# Substitutions in a minibinder against a DUF6998 domain-containing protein

The target is a DUF6998 domain-containing protein from Bacteroidota.

Target sequence: MEDNLKDMEPKELMILNSKIMIELKEKQVIRTKNNPIADYCEWLVSKKFNWNLQKNSNAGFDIIDNENLRVQIKCRTLEKGKGTRQLGVIRNLDGDTFDYLIGILFNEHIEVVEAYLISKPLIIRYSRYSKHQNGHILSLKGELLNDKELKNITNELQ

Starting binder sequence: MKLSEEDRKEIIAILERMAAILREEINGLMQELIENPGNEEAYEMLVELDKIHNRVIRWIYKLEKQ

Folding the sequences together gives this model.
Amino acid sequence: MEDNLKDMEPKELMILNSKIMIELKEKQVIRTKNNPIADYCEWLVSKKFNWNLQKNSNAGFDIIDNENLRVQIKCRTLEKGKGTRQLGVIRNLDGDTFDYLIGILFNEHIEVVEAYLISKPLIIRYSRYSKHQNGHILSLKGELLNDKELKNITNELQ
Amino acid sequence: MKLSEEDRKEIIAILERMAAILREEINGLMQELIENPGNEEAYEMLVELDKIHNRVIRWIYKLEKQ
């Protein structure tokens, strides 16, 4: 078992980890599934675009792009093509922490289904503010997807 | 056109100040839009200033690479 892990691609390791967590939850050893999909998503973007991954989690952004803009990455997994298209909460939208966002939807096989480059004005227009979460909630659906300023980058991440 | 090193450094410094001013204005507009989402004049200004800010950052980067 251990020797086979070294030969596995990151995507294969993510799939295996997901299966292990599901089974541990079924056996009631754990109550929730921890899912490293957010870290994988950031890594994937950095590798596909050859951008610089930010190691400091307190910086307020995840990646520096190839023109020195600060990028925040948010993702969501859609099981069997269903489920919420709502990204994780976006904090500090009005702070000096990031310049734009990349939102990514994965399927249950850890494949990129949809990905978008989303400017701050798009976030403010199409998101809602949540006082409870102290941040903005954006869903990758509806009129946002018809906005001419939205850039679809799905093919670049596949 | 090739800039002298002194001119290049001066322009970078000016652009960095412009970027900081733009970020302050952008943050103010975003706060206005959080409180008053229907303010289309503020939204149109936000879109314009966001584009200018990102362009300024790209110009600074290009000048630093020269």
């Amino acid at each position: 078992m251990e020797d086979n892990l070294k030969d596995m691609e990151p995507k294969e390791l993510m799939i295996l980890n997901s299966k292990i967590m599901i089974e541990l939850k079924e056996k009631q050893v754990i109550r929730t599934k921890n899912n490293p999909i957010a870290d994988y998503c950031e890594w994937l973007v950095s590798k596909k675009f050859n951008w610089n991954l930010q190691k400091n989690s307190n910086a307020g952004f995840d990646i520096i792009d190839n023109e020195n803009l600060r990028v925040q990455i948010k993702c969501r997994t859609l099981e069997k093509g269903k489920g919420t298209r709502q990204l994780g909460v976006i904090r500090n939208l009005d702070g000096d922490t990031f310049d734009y966002l990349i939102g990514i939807l994965f399927n249950e096989h850890i494949e990129v289904v949809e990905a978008y480059l989303i400017s701050k004005p798009l976030i403010i227009r199409y998101s809602r503010y949540s006082k409870h979460q102290n941040g903005h909630i954006l869903s990758l659906k509806g009129e946002l997807l018809n906005d001419k300023e939205l850039k679809n980058i799905t093919n670049e991440l596949q | 056109m090739k800039l002298s090193e002194e001119d290049r450094k001066e322009i970078i410094a000016i652009l960095e100040r412009m970027a900081a001013i733009l970020r302050e204005e952008i943050n103010g507009l975003m706060q206005e839009l959080i409180e008053n989402p229907g303010n289309e004049e503020a939204y149109e200004m936000l879109v314009e200033l966001d584009k200018i800010h990102n362009r300024v950052i790209r110009w600074i980067y290009k000048l630093e690479k020269q």

All structures and binding effects described here are predicted by computation, and none was measured.

## R23Q + W59M + Y61H + K65Q

With R23Q + W59M + Y61H + K65Q, predicted affinity is far lower than for the starting design, which serves as the reference until a mutant surpasses it. In the reference, R23 on the binder's first helix forms a salt bridge with target D96, and Y61 on the second helix lies against target E67 and N68. Binder W59 and K65 make no lasting target contact. The mutant cannot be placed reliably on the target. Loss of the salt bridge may contribute, but the effects cannot be separated.

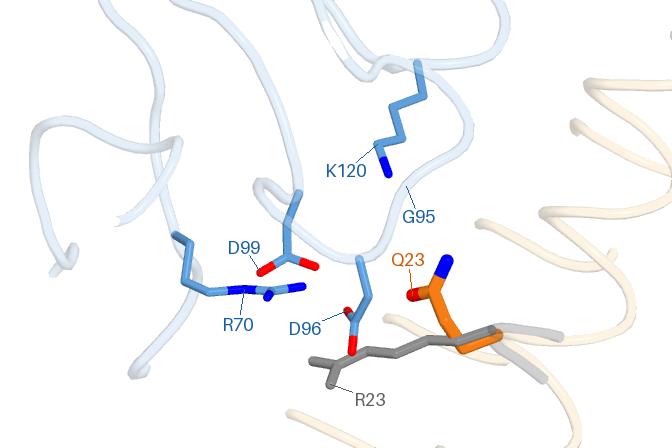
R23Q overlaid on the reference pose, with the old side chain gray, the new one orange and target R70, G95, D96, D99 and K120 blue. Throughout, dashed lines are the polar contacts of just the one model drawn; the text counts only contacts that most of the models share.

## L46K + R58L

The mutant L46K + R58L is much less likely to bind, by the model, and is discarded. On the binder's second helix, L46 originally rests on target P121, while R58 pairs with the carboxylate of target E67. The substitutions put a charge at a nonpolar contact and remove one from a salt bridge. Either could explain why no dependable binding mode emerges.

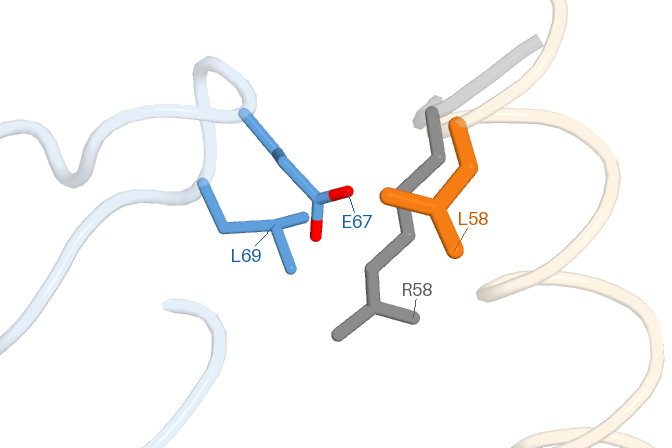
R58L overlaid on the reference pose, beside target E67 and L69.

## R23M + Q31F + K51R + N54G

The modelled interface deteriorates sharply with R23M + Q31F + K51R + N54G, so the reference stands. Binder R23 and K51 had formed salt bridges with target D96 and E149, binder N54 had contacted target L69, and binder Q31 had only grazed target D94. Methionine cannot keep an ion pair, and glycine both removes a side chain and tends to destabilize a helix. These are plausible costs, although the mutant's position is too uncertain to confirm them.

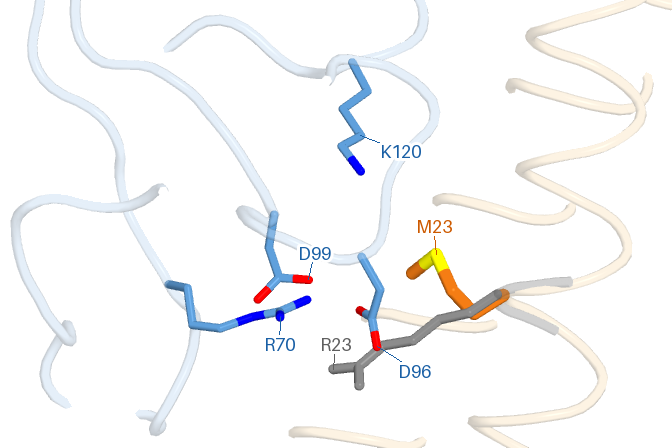
R23M superimposed on the reference pose, with target R70, D96, D99 and K120.

## N27M + Y43F

Predicted affinity is much lower for N27M + Y43F, and neither substitution is kept. In the reference, binder N27 touches target D94, and binder Y43 lies across P121 and R125 of a target helix. The mutant has no well-defined placement. Both substitutions remove a polar group near a charged target residue, an amide in one case and a hydroxyl in the other, which may suit these surroundings poorly.

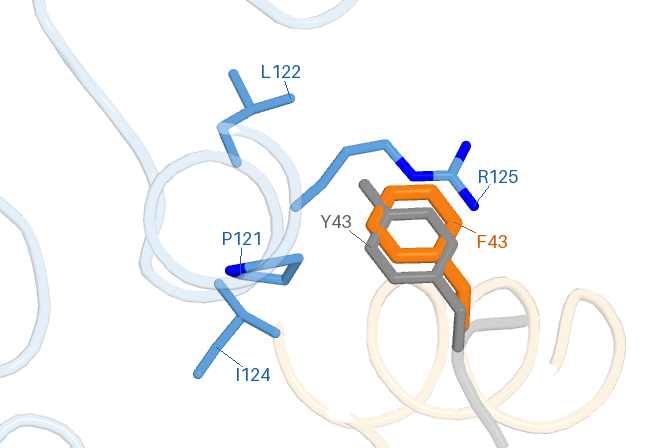
Y43F beside target P121, L122, I124 and R125.

## N54L

The single substitution N54L improves the modelled interface, and this mutant becomes the reference. On the binder's second helix, asparagine had contacted target L69, whereas leucine contacts target D99. Elsewhere, binder R23 no longer sits close to the similarly charged target R70. Leucine favors helices more than asparagine does and adds nonpolar surface near target L69. The gain may come from these properties or from the reduced repulsion.

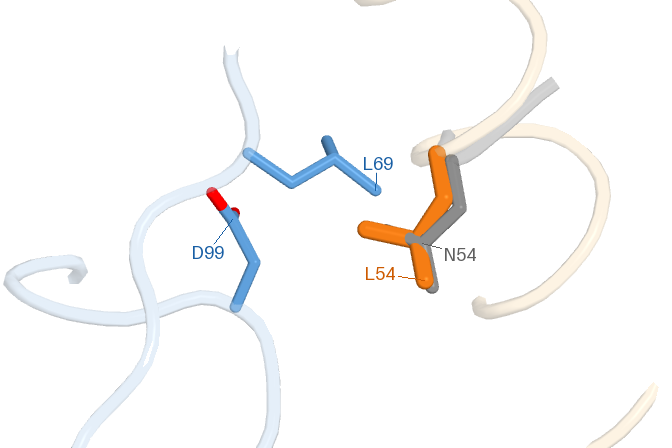
N54L with target L69 and D99.

## E40Y + Y61R

For E40Y + Y61R, predicted affinity is lower than for the N54L reference, which is retained. Binder Y40 still touches target R125 but lacks the salt bridge that glutamate made. Binder R61 gives up contact with target E67, gains a hydrogen bond to the backbone of target N68 and pairs with target D99, while approaching the positive target R70. Binder V47 also gains contact with target E149. The losses and the added repulsion appear to outweigh the new interactions.

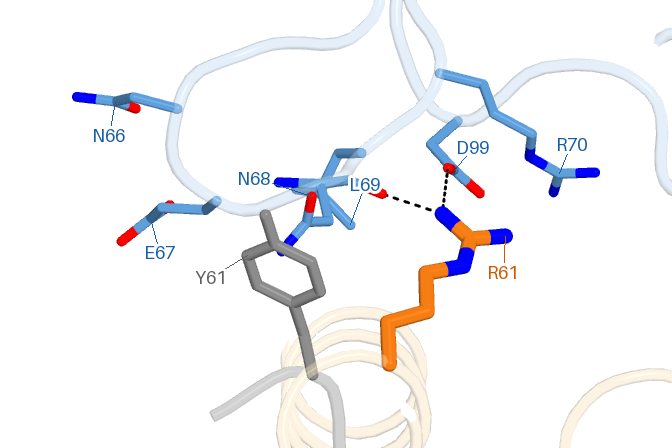
Y61R among target N66, E67, N68, L69, R70 and D99.

## R23Q + M30I + Y61H + K65Q

Predicted affinity is essentially unchanged by R23Q + M30I + Y61H + K65Q, and the set is not carried forward. Binder Q23 stays against target D96 without a salt bridge. Binder residue 30 shifts from target I124 to L93 and D94, and binder I34 also loses target I124.

In return, binder H61 keeps the tyrosine's contacts and hydrogen bonds to the backbone of target N66. Binder Q31 hydrogen bonds to target D94, and binder N27 reaches target G95, while position 65 remains outside the interface. New contacts with the target's loops seem to balance the losses.

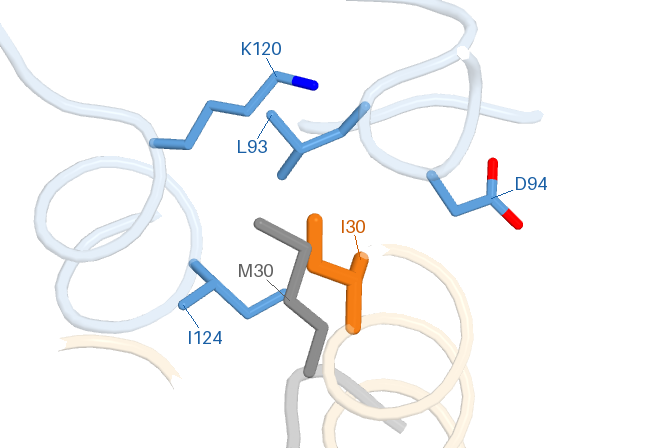
M30I with target L93, D94, K120 and I124.

## L54K

L54K makes the binder far less likely to bind, by the model, so leucine stays. The lysine lies against target L69 and Y100 and loses the leucine's contact with target D99. It forms no salt bridge with that aspartate, despite the opposite charge. A likely cost is the partial burial of an unpaired charge against hydrophobic side chains.

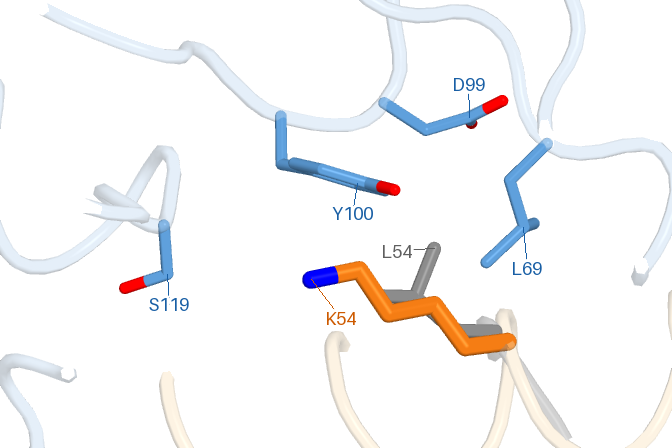
L54K with target L69, D99, Y100 and S119.

## R23Q + M30I + K51A + Y61H

With R23Q + M30I + K51A + Y61H, the modelled interface deteriorates greatly, and the reference is unchanged. No reliable complex is obtained. The substitutions alter side chains facing target I124, E67 and N68 and remove the charges paired with target D96 and E149. The earlier neutral mutant differs only in carrying K65Q instead of K51A. This suggests that the bridge from binder K51 to target E149 matters here, although the comparison does not isolate it.

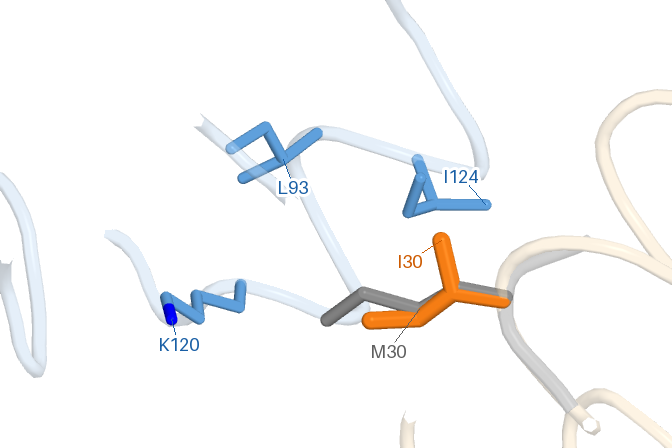
M30I laid onto the reference pose, near target L93, K120 and I124.

## L54M

The L54M mutant is about as likely to bind as the reference, by the model, and does not replace it. Methionine contacts target L69, where leucine contacted target D99. Given the results for asparagine and lysine, a sizeable nonpolar side chain seems to matter more at binder position 54 than the exact partner it touches.

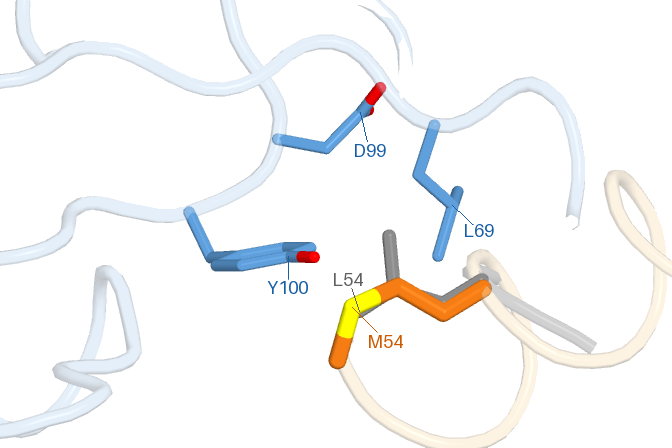
L54M beside target L69, D99 and Y100.

## R58I

Predicted affinity is far lower with R58I alone, and arginine is retained. Binder R58 lies along target E67 and forms a salt bridge with it, whereas the mutant finds no convincing position on the target. Isoleucine is short, branched and uncharged, so the loss probably reflects a need for arginine's reach and positive charge at this acidic loop.

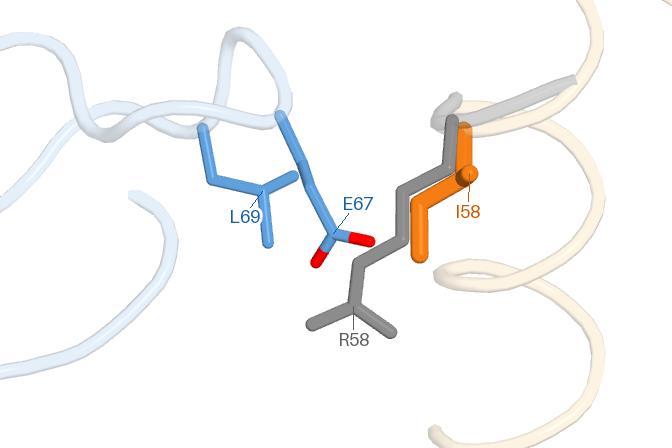
R58I superimposed on the reference pose, with target E67 and L69.

## M18R + I57L

M18R + I57L gives higher predicted affinity, and both substitutions join N54L in the reference. Binder position 18, on the first helix, has no persistent target contact with either side chain. Binder position 57 touches target L69 both before and after. The contacts therefore do not explain the gain. Leucine may fit the helix better, and arginine may suit a site away from the interface, but neither is tested alone.

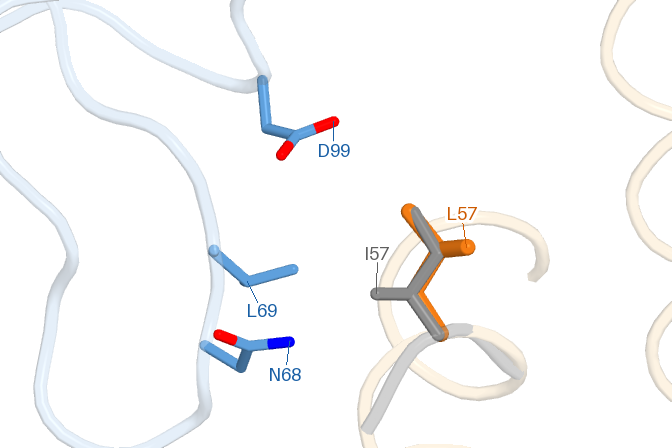
I57L with target N68, L69 and D99.

## R23Q + Y61H

Against the updated reference, R23Q + Y61H is much less likely to bind, by the model, and is set aside. It removes the salt bridge to target D96 and shrinks the ring lying against target E67 and N68, leaving the binding mode unresolved. The same pair was tolerated alongside M30I + K65Q in the previous reference, so its effect appears to depend on the surrounding sequence.

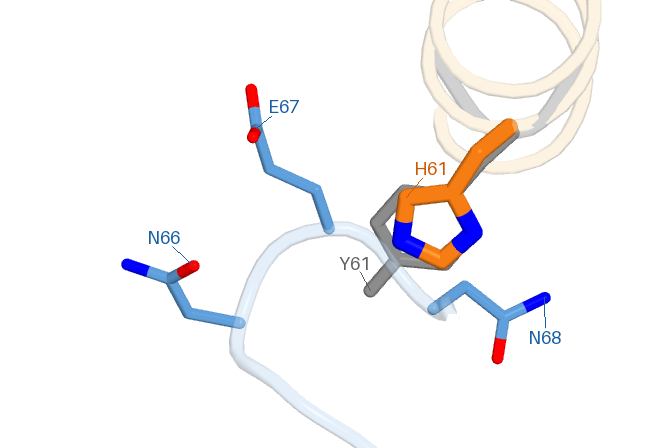
Y61H overlaid on the reference pose, near target N66, E67 and N68.

## R23L + V47A + K51A + L54I

The combination R23L + V47A + K51A + L54I has far lower predicted affinity and is not adopted. It eliminates the charges that paired with target D96 and E149 and shortens a side chain resting on target P121. It also moves the branch point of binder residue 54, which in this reference touches target L69 and D99. With no trustworthy model of the complex and so many changes, isoleucine at position 54 cannot be judged separately.

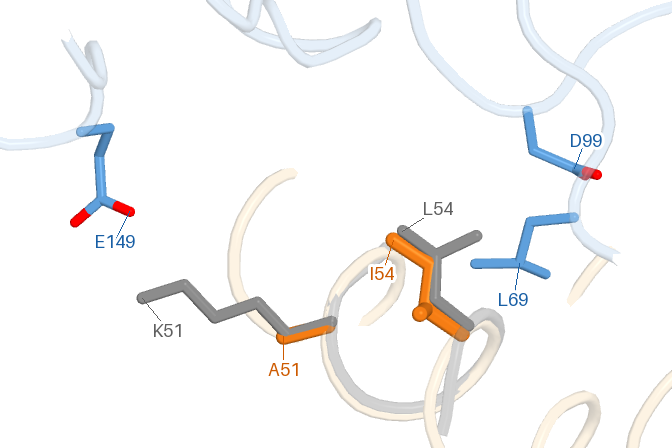
L54I and K51A laid onto the reference pose, with target L69, D99 and E149.

## I34E + D50E + K51M + R58V

The modelled interface deteriorates severely with I34E + D50E + K51M + R58V, and the reference holds. Binder I34, which lay against target I124 and H136, becomes charged, and binder D50 is lengthened beside target P121. The partners of target E149 and E67 both lose their charge. The mutant's own contacts are uncertain, but the result is consistent with R58I, and a more negative binder probably suits this largely acidic site poorly.

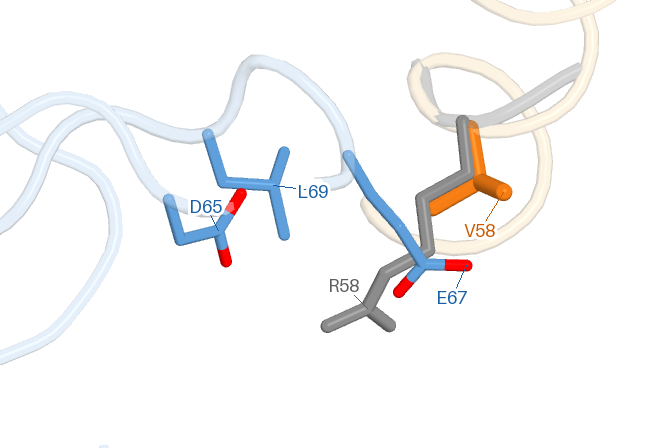
R58V overlaid on the reference pose, with target D65, E67 and L69.

## R23Q + N27K + H53K + Y61H

With R23Q + N27K + H53K + Y61H, predicted affinity is higher, and the mutant becomes the reference. Binder Q23 remains against target D96 and trades its salt bridge for hydrogen bonds to the backbone of target D94 and G95. Binder K53, replacing a histidine that had no stable contact, takes over the bridge to target D96, despite lying near the positive target R70. Binder K27 rests against target D94, which asparagine only brushed. Binder H61 preserves contact with target E67 and N68, and binder M30 gains target K120.

Because R23Q + Y61H alone fares much worse on the same background, the reversal traces to N27K, H53K or both. A reasonable inference is that supplying target D96 with a positive partner from the second helix makes glutamine affordable at binder position 23.

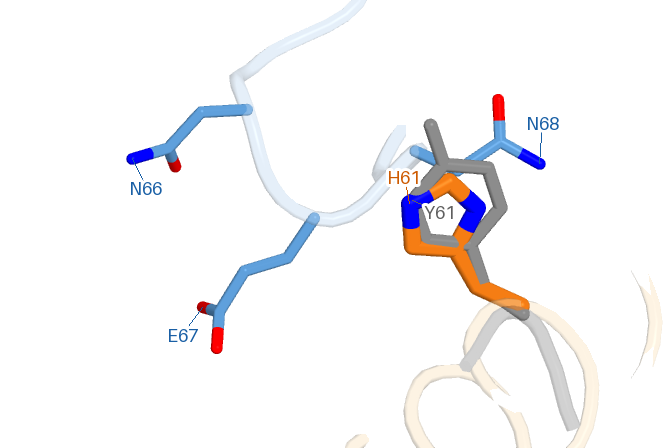
Y61H with target N66, E67 and N68.

## The final design

The best design carries M18R + R23Q + N27K + H53K + N54L + I57L + Y61H. Its predicted affinity is far higher than that of the starting design, and its interface is modelled with confidence.

Final binder sequence: MKLSEEDRKEIIAILERRAAILQEEIKGLMQELIENPGNEEAYEMLVELDKIKLRVLRWIHKLEKQ

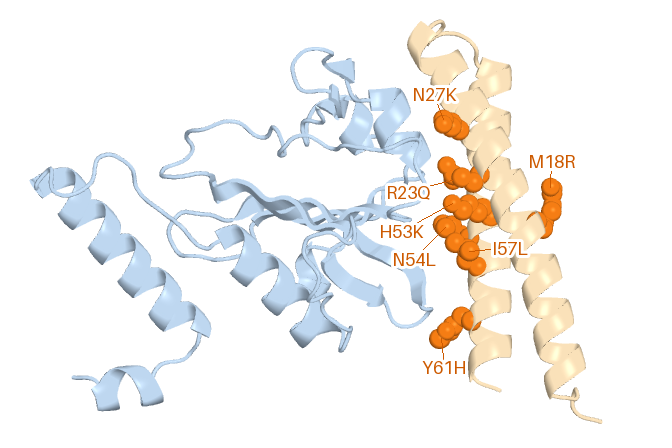
The final complex, with the target pale blue, the binder pale orange and the side chains that differ from the start as orange spheres.

## What the predictions favor

The predictions favor long, positive binder side chains opposite the target's acidic residues: R58 for target E67, K51 for target E149, and either R23 or K53 for target D96. The evidence is most direct for R58, the only one of these changed alone. Binder E40 supplies the opposite pairing with target R125. At the target's D94 to D96 loop, the best arrangement combines a backbone-binding glutamine at binder position 23 with lysines at 27 and 53.

Near target L69, the model prefers nonpolar binder residues, with leucine or methionine at 54 and, in the best design, leucine at 57. Binder M30, L33 and I34 cover target I124, while binder Y43, L46, V47 and D50 surround target P121. A ring at binder position 61, tyrosine or in a suitable context histidine, lies against target E67 and N68.

The clearest changes to avoid are lysine at binder position 54 and a short hydrophobic residue in place of R58. Combined mutants also argue, less directly, against charging binder positions 34 and 46, and against removing a salt bridge without providing a compensating interaction.